Designing a minibinder against a Rhodobacterales nucleotidyltransferase

An asparagine on one of the target's helices sits between a patch of aromatic rings and a loop carrying valine, glycine and tyrosine. It marks the site approached by an 86-residue minibinder on this nucleotidyltransferase domain-containing protein from Rhodobacterales.

Target sequence: MASAKFVKDLLEDIRQLGCRVWLDGGWGVDALLRQQTRAHGDVDIVLEARCVGRVCDRLRSNGFAPAPTVDACDWNFVFAREHSERVDFHVVTFDATGRGIYGPPENGAFYPADAFTGQGSVGGVPVACMSATFQVANRVGYPLRPQDYHDLRALRSAFGICADARG

Starting binder sequence: MTKEEYLETLQKALLAAQNQFENFGNAGEGGKKRLRYLKKLMREALKTGYVKKEELRKLFKKVIKQKSISAAQVKKLVKLLKEVIS

Computed backbone of the complex, before any changes:
Amino acid sequence: MASAKFVKDLLEDIRQLGCRVWLDGGWGVDALLRQQTRAHGDVDIVLEARCVGRVCDRLRSNGFAPAPTVDACDWNFVFAREHSERVDFHVVTFDATGRGIYGPPENGAFYPADAFTGQGSVGGVPVACMSATFQVANRVGYPLRPQDYHDLRALRSAFGICADARG
Amino acid sequence: MTKEEYLETLQKALLAAQNQFENFGNAGEGGKKRLRYLKKLMREALKTGYVKKEELRKLFKKVIKQKSISAAQVKKLVKLLKEVIS
């Protein structure tokens, strides 16, 4: 399980390299809530393409290595150390309007600019994270797991976000 | 599940994927899960005989025509359909 201390130290390391990073996924939700509400297996981050080399080098120097996944690609891959510390990378290049272009531009995939506006904390330390509105809006169109329902309830309660997730 | 219920589930998943292209481009883990689920539904529908390949083609044409999305996004949805029906 990825601890709050691990998340906090990871994000600080990345920022010290001069890189912007946003906490996403389940830890991103708990960061927005400013408390850990459940256990988390992985740490999901969104990172600029220009920083991937530096961040991956720093992780390797700390004992991390690429972890094989069936769908790994240049913009989505996992680094892991031991059996418990896994970092799931989502790589973006920002365009002139502030959208985070995800993968090759010809794929048409992007994060909206307001997804990068989230502010939260982990272990009492301020962190950038994906916004609450993005976290809610991106959980549509597939079957949700119990942890997804947990996270959505917590976000709705804390931020007053409409949870009209039709099917 | 009846055929009608299955087609409704498929249409909801396709519409969700299309709507996310308009707003989010189906980026990140949610986007990946959404497209993966749509692909799984189509494969299961064909395997069980609930839906014929031509019915899937008609559904895609109908949904794609309902909203304006970029040529790149249309191409990605068409590629996903072709992977399933080939």

All structures and effects on binding here come from computer prediction, and none is measured. Each design is compared with the parent, the best design so far. Mutations are always in the binder, and the residues they touch are the target's.

Problem: What does N26D/R36Q do? Loop residue Asn26 grazes target Ala109, and Arg36, in helix 2, forms a salt bridge with Asp71.

Solution: The ranking is essentially unchanged, and the parent stays. Asp26 brushes Ala109 and Phe110, while Gln36 keeps only a slight contact with Asp71, suggesting that this salt bridge is dispensable.

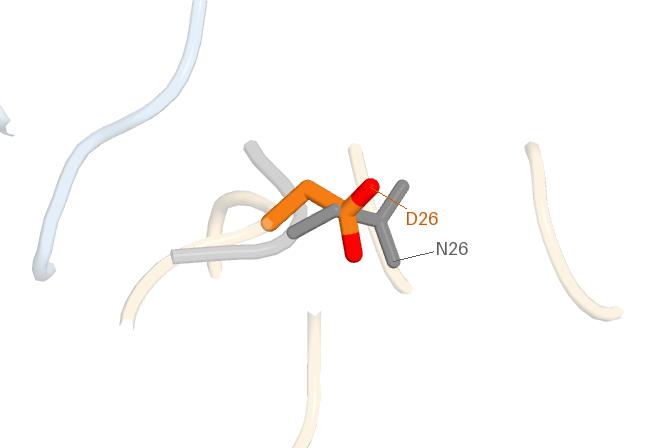
N26D, with the old side chain gray and the new one orange; target residues, blue in the close-ups, are too distant to appear here. These views use one predicted model apiece and draw its polar contacts as dashes; a bond that most other predictions lack is treated as absent in the text.

Problem: Asn23, in helix 1, lightly touches target Phe110 and Pro112. How does N23A fare?

Solution: It ranks better and becomes the parent. Ala23 itself only grazes Phe110, but binder Phe24 gains a backbone hydrogen bond to Phe110 and packing against Asn138, and binder Ala27 meets Ala109. The smaller side chain probably lets its neighbours settle closer.

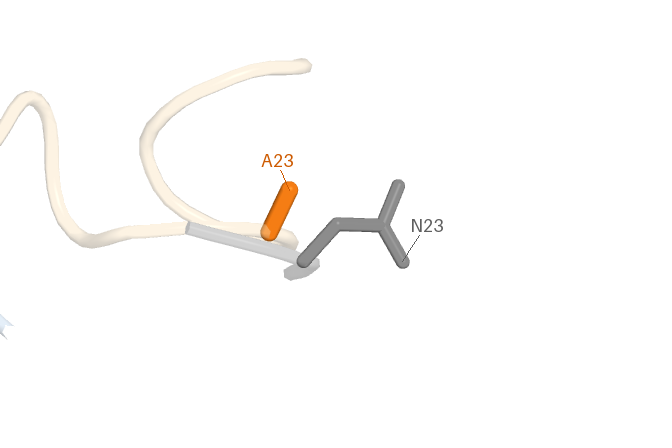
N23A, with no target residue near enough to draw.

Problem: What follows from R34Q/K76D? Arg34, in helix 2, hydrogen-bonds to target Asn138 and the Val140 backbone and lies against Gly141. Lys76, in helix 4, skims Asn107.

Solution: The design comes out far behind in the prediction. Gln34 keeps the Val140 bond but loses the one to Asn138, and binder Gln20, Phe24 and Ala27 lose packing. Asp76 still skims Asn107, so losing arginine's reach and multiple hydrogen-bond donors is the likelier cause.

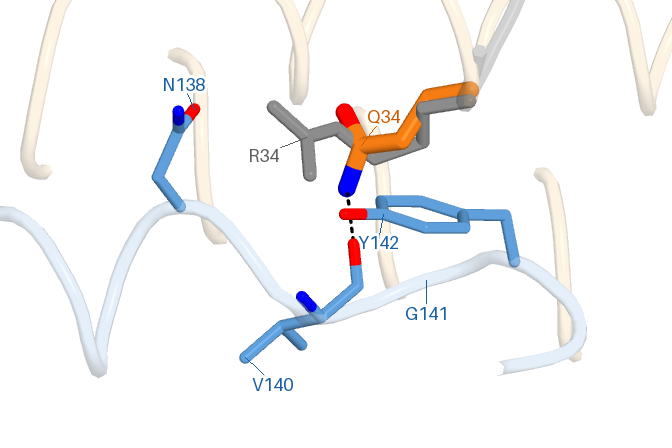
R34Q beside target Asn138, Val140, Gly141 and Tyr142.

Problem: And K33L/R34E? Lys33 rests on target Tyr142, near the like charge of Arg145, while Arg34 bonds to Asn138 and Val140.

Solution: This ranks far worse, and the model cannot place the binder reliably. Glutamate cannot donate hydrogen bonds as arginine does, a plausible cause, though Leu33 may contribute.

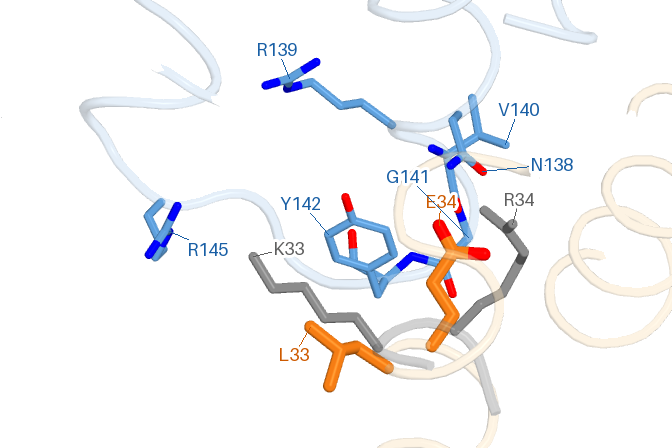
K33L/R34E laid onto the parent's pose, near target Asn138, Val140, Tyr142 and Arg145.

Problem: Tyr37, in helix 2, packs against target Tyr142 and Pro143. What happens with Y37R?

Solution: The design falls far behind in the prediction, with no dependable binding pose. A flat ring suits tyrosine and proline surfaces, and a flexible, charged chain presumably cannot replace it.

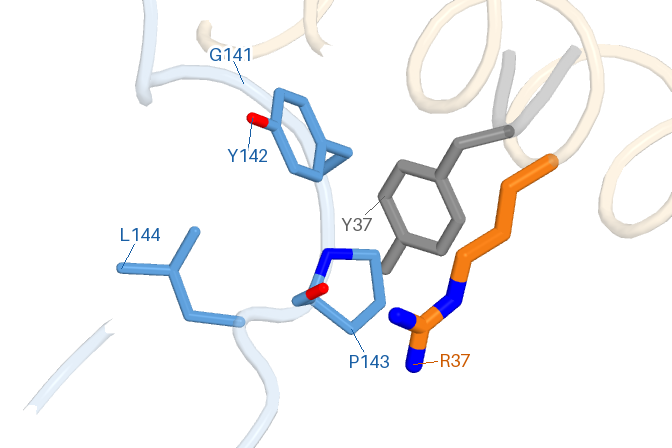
Y37R laid onto the parent's pose, near target Tyr142 and Pro143.

Problem: What about G25L, at a loop glycine that just reaches target Gly108 and Ala109?

Solution: It ranks much worse. Leu25 instead grazes Ala137, Asn138 and Val140, while binder Gln20 and Phe24 lose their packing on Val140 and Asn138, respectively. The loop may need glycine's small size or backbone freedom.

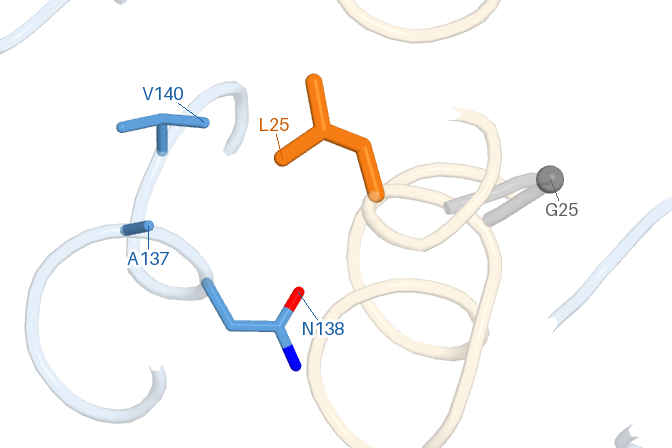
G25L near target Ala137, Asn138 and Val140, with the old binder laid onto the new pose.

Problem: How does F24L/K32I compare? Phe24, in helix 1, packs against target Pro112, Phe134, Ala137 and Asn138 and shares a backbone bond with Phe110. Lys32, in helix 2, touches Asp71 and hydrogen-bonds to Asn76.

Solution: It comes out behind in the prediction. Leu24 keeps the packing partners, with the Phe110 bond passing to binder Gly25. Ile32 cannot make lysine's hydrogen bond and only brushes Asn76, His90 and Tyr102. Either mutation could be responsible.

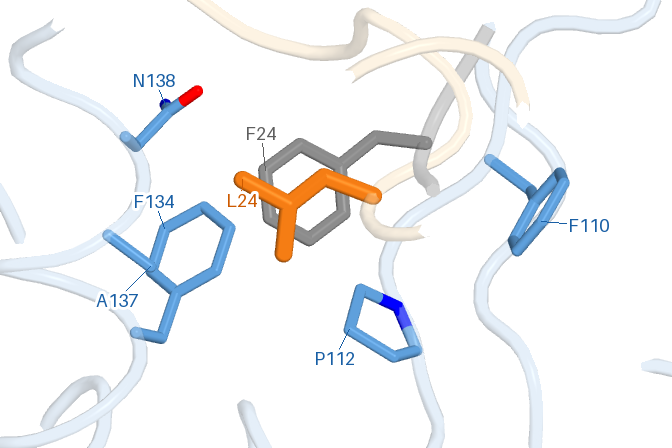
F24L among target Phe110, Pro112, Phe134, Ala137 and Asn138.

Problem: What of F24L/E29T? Phe24 has those same contacts, and Glu29, in helix 2, sits near the like charge of target Asp88.

Solution: This also ranks worse. Thr29 removes the repulsion and hydrogen-bonds to His90, but Leu24 loses Phe134. With F24L common to both designs, the missing aromatic ring is the natural suspect.

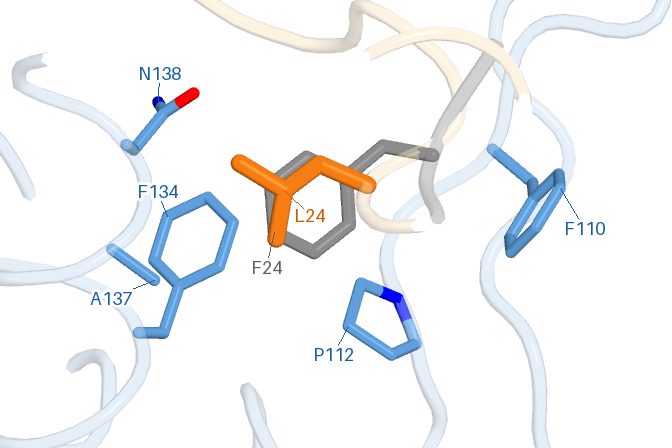
F24L, here accompanying E29T, near target Pro112, Phe134, Ala137 and Asn138.

Problem: What does F24Y/A27R bring? Near Phe24 and its patch, loop residue Ala27 nestles against target Tyr102, Ala109, Phe110 and Tyr111, its backbone bonded to Asn138.

Solution: The pair comes out ahead in the prediction and is carried forward. Arg27 adds Phe134 and another bond to Asn138, while Tyr24 packs only against Ala137. Binder Phe21 now meets Gly108 and Ala109, and binder Lys32 forms a salt bridge with Asp88. This reseating may explain the gain, which cannot be assigned to either mutation.

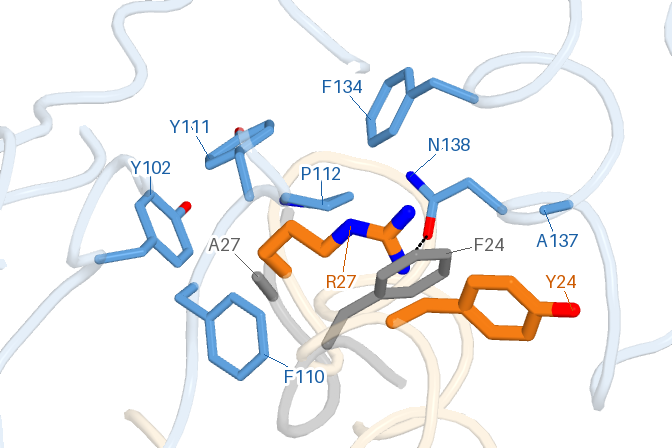
F24Y/A27R among target Tyr102, Phe110, Tyr111, Phe134, Ala137 and Asn138.

Problem: In another binder loop, Lys67 bonds to the target's Val70 backbone and touches Asp71, and Ser68 bonds to Asn107. How does K67R/S68I do?

Solution: It ranks far worse. Neither new residue holds a steady contact, and binder Phe21 and Ser70 lose their packing. Isoleucine lacks serine's hydroxyl, and the added bulk at either position may dislodge the loop.

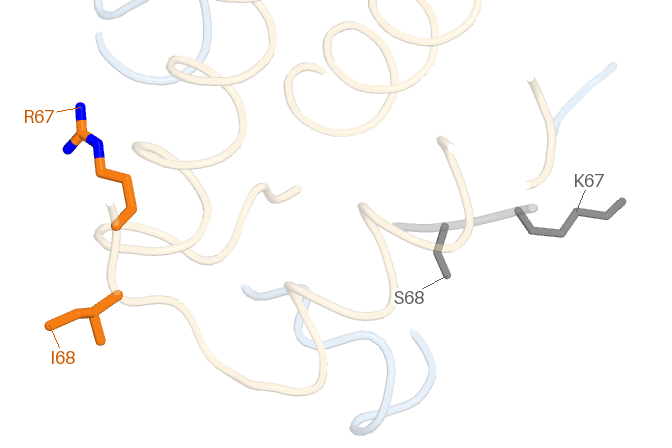
K67R/S68I, with the old binder laid onto the new pose and no target residue close enough to draw.

Problem: What is the effect of A16S/Y24I? In helix 1, Ala16 grazes target Gly141 and Tyr24 leans on Ala137.

Solution: The prediction puts it far behind. Ser16 gains a bond to the Gly141 backbone and Ile24 still packs against Ala137, so the contacts do not explain the drop. It does fit a preference for a ring at 24.

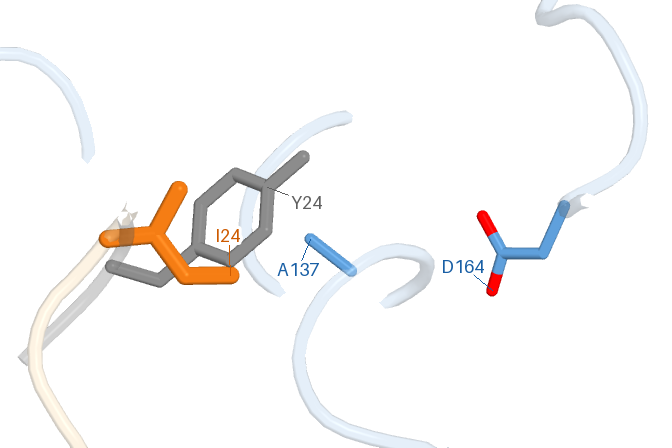
Y24I near target Ala137 and Asp164.

Problem: How about K33Y/R34S? Lys33 lies on target Tyr142, and Arg34 bonds to Asn138 and Val140 while packing along Val140, Gly141 and Tyr142.

Solution: It ranks much worse, and the predicted pose is uncertain. Serine is probably too short to span arginine's partners, although Tyr33 may share the blame.

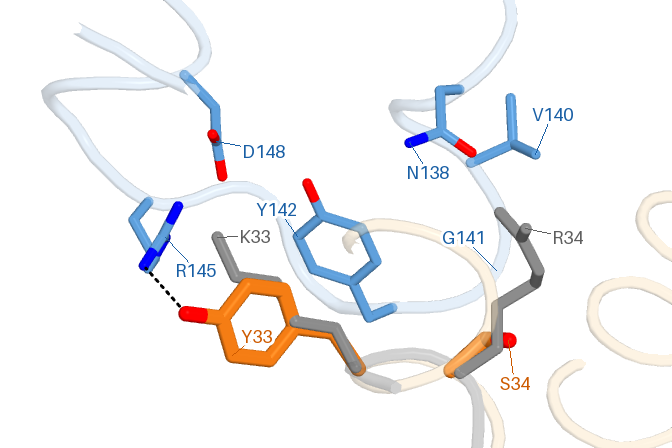
K33Y/R34S near target Asn138, Val140, Tyr142, Arg145 and Asp148.

Problem: Where does K12V/Q20T land? In helix 1, Lys12 brushes target Arg166, while Gln20 bonds to the Ala137 backbone and packs against Val140.

Solution: Behind the parent in the prediction. Val12 has no stable contact, and Thr20 loses the bond and only skims Val140, probably for lack of length.

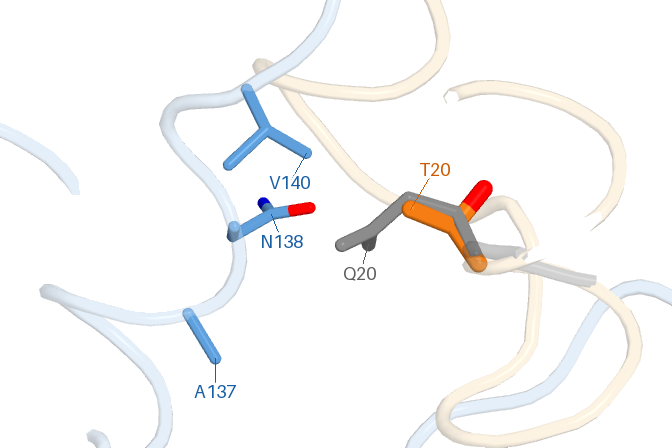
Q20T near target Ala137, Asn138 and Val140.

Problem: And Q20W/S70T? Gln20 contacts target Ala137 and Val140, and loop residue Ser70 rests against Asn107.

Solution: This ranks far worse. Thr70 keeps its contact, and Trp20 packs against both partners without the hydrogen bond. Binder Tyr24 leaves Ala137 and binder Arg34 loses its bonds to Asn138, suggesting that the large ring displaces them.

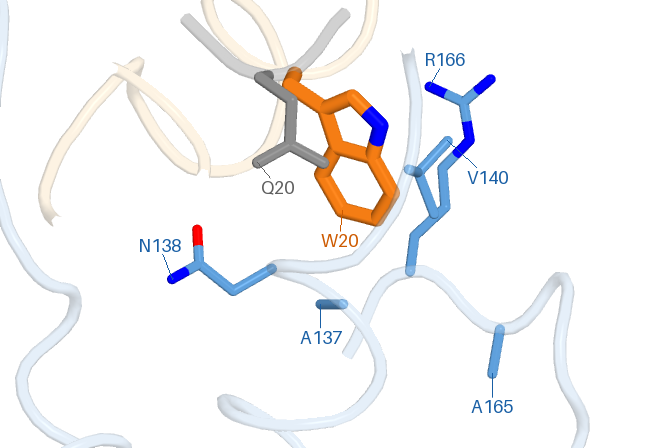
Q20W near target Ala137, Asn138, Val140 and Arg166.

Problem: What does N26P/K61E change? Asn26 grazes target Ala109 and Phe110, and Lys61, in helix 3, has no lasting contact.

Solution: The design comes out behind in the prediction. Pro26 packs against Ala109 and Glu61 makes no steady contact, which explains little. Proline may constrain the loop, or the charge reversal may matter.

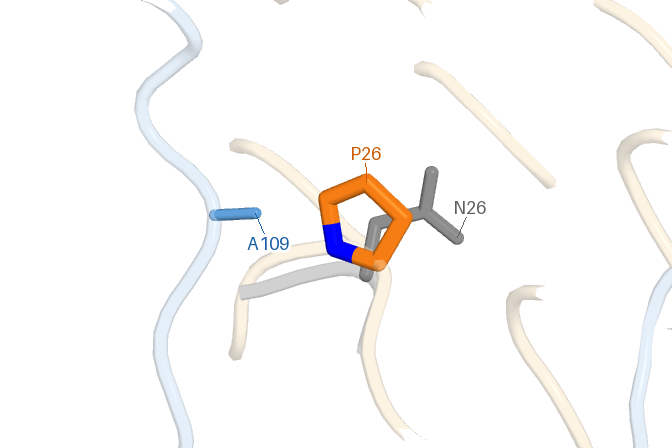
N26P beside target Ala109.

Problem: Phe21, in helix 1, covers target Gly108 and Ala109, while Lys67 contacts Val70 and Asp71. How does F21N/K67Q fare?

Solution: It ranks worse. Gln67 keeps both contacts, whereas Asn21 hardly reaches Gly108. Lost hydrophobic packing is a likely reason, though the missing positive charge near Asp71 could count too.

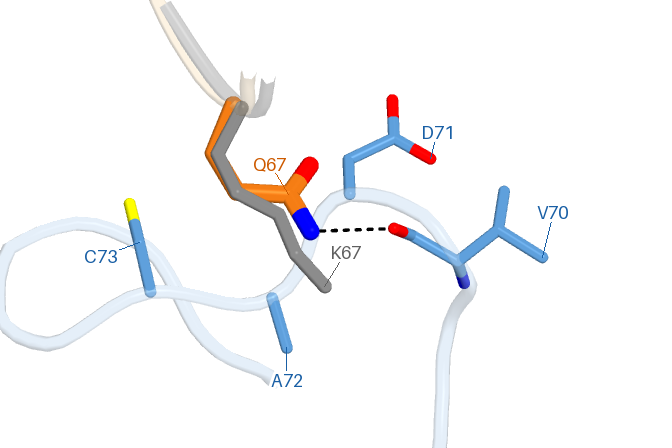
K67Q near target Val70 and Asp71.

Problem: What comes of R27A/K61R? Arg27 packs against target Tyr102, Phe110, Tyr111 and Phe134 and bonds to Asn138 through both backbone and side chain. Lys61 has no lasting contact.

Solution: It comes out ahead in the prediction and becomes the parent. Ala27 gives up Phe134 and the side-chain bond but keeps the rest, and Arg61 has no steady partner. The contacts leave the gain unexplained, but arginine at 27 appears unnecessary.

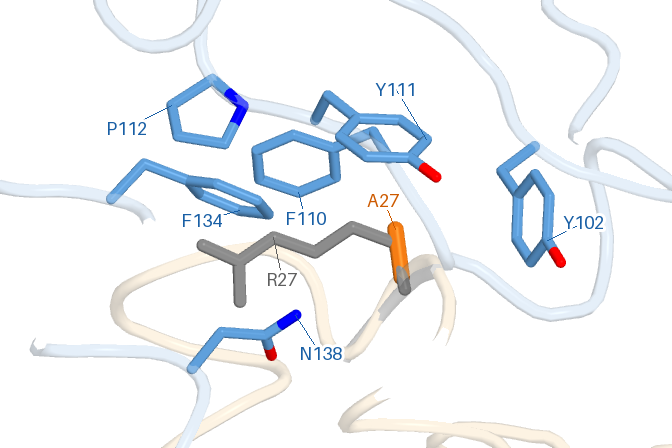
R27A among target Tyr102, Phe110, Tyr111, Phe134 and Asn138.

Problem: Glu29 lies near the like charges of target Asp44 and Asp88. What does E29S do?

Solution: It ranks level with the parent, which is retained. Ser29 lightly touches His90 and Asn138, and relieving the repulsion seems to matter little.

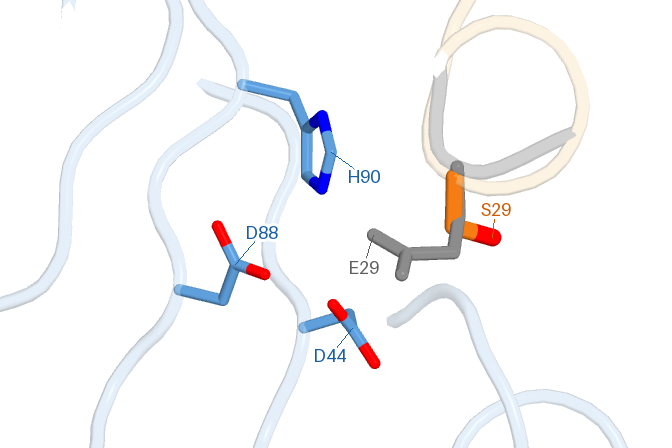
E29S near target Asp44, Asp88 and His90.

The best design overall carries N23A/F24Y/K61R, with Ala27 restored. It ranks far better than the start, and its interface is predicted with confidence.

Final binder sequence: MTKEEYLETLQKALLAAQNQFEAYGNAGEGGKKRLRYLKKLMREALKTGYVKKEELRKLFRKVIKQKSISAAQVKKLVKLLKEVIS

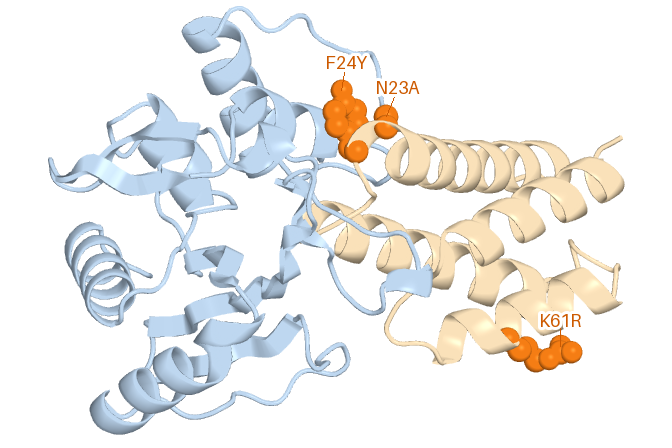
The final complex, with the target pale blue, the binder pale orange and side chains that differ from the start as orange spheres.

What does this target want from a binder? Along its stretch from Ala137 to Pro143, the predictions favor a long hydrogen-bond donor at binder Arg34, aromatic rings at 24 and 37, and glutamine at 20. Beside target Gly108 to Tyr111, they favor a ring at 21 and small residues at 23 and 25, while alanine suffices at 27. Binder Lys32, Lys67 and Ser68 supply polar contacts to target Asn76, Asp88, Val70 and Asn107, and seem worth keeping. The charges at binder 29 and 36 look negotiable.

The predictions disfavor arginine at 37 and leucine at 25, each tested alone. On the less direct evidence of paired mutations, they also argue against shortening Arg34, putting aliphatic side chains at 24, replacing Gln20 with a much shorter or bulkier residue, and adding bulk at 67 and 68.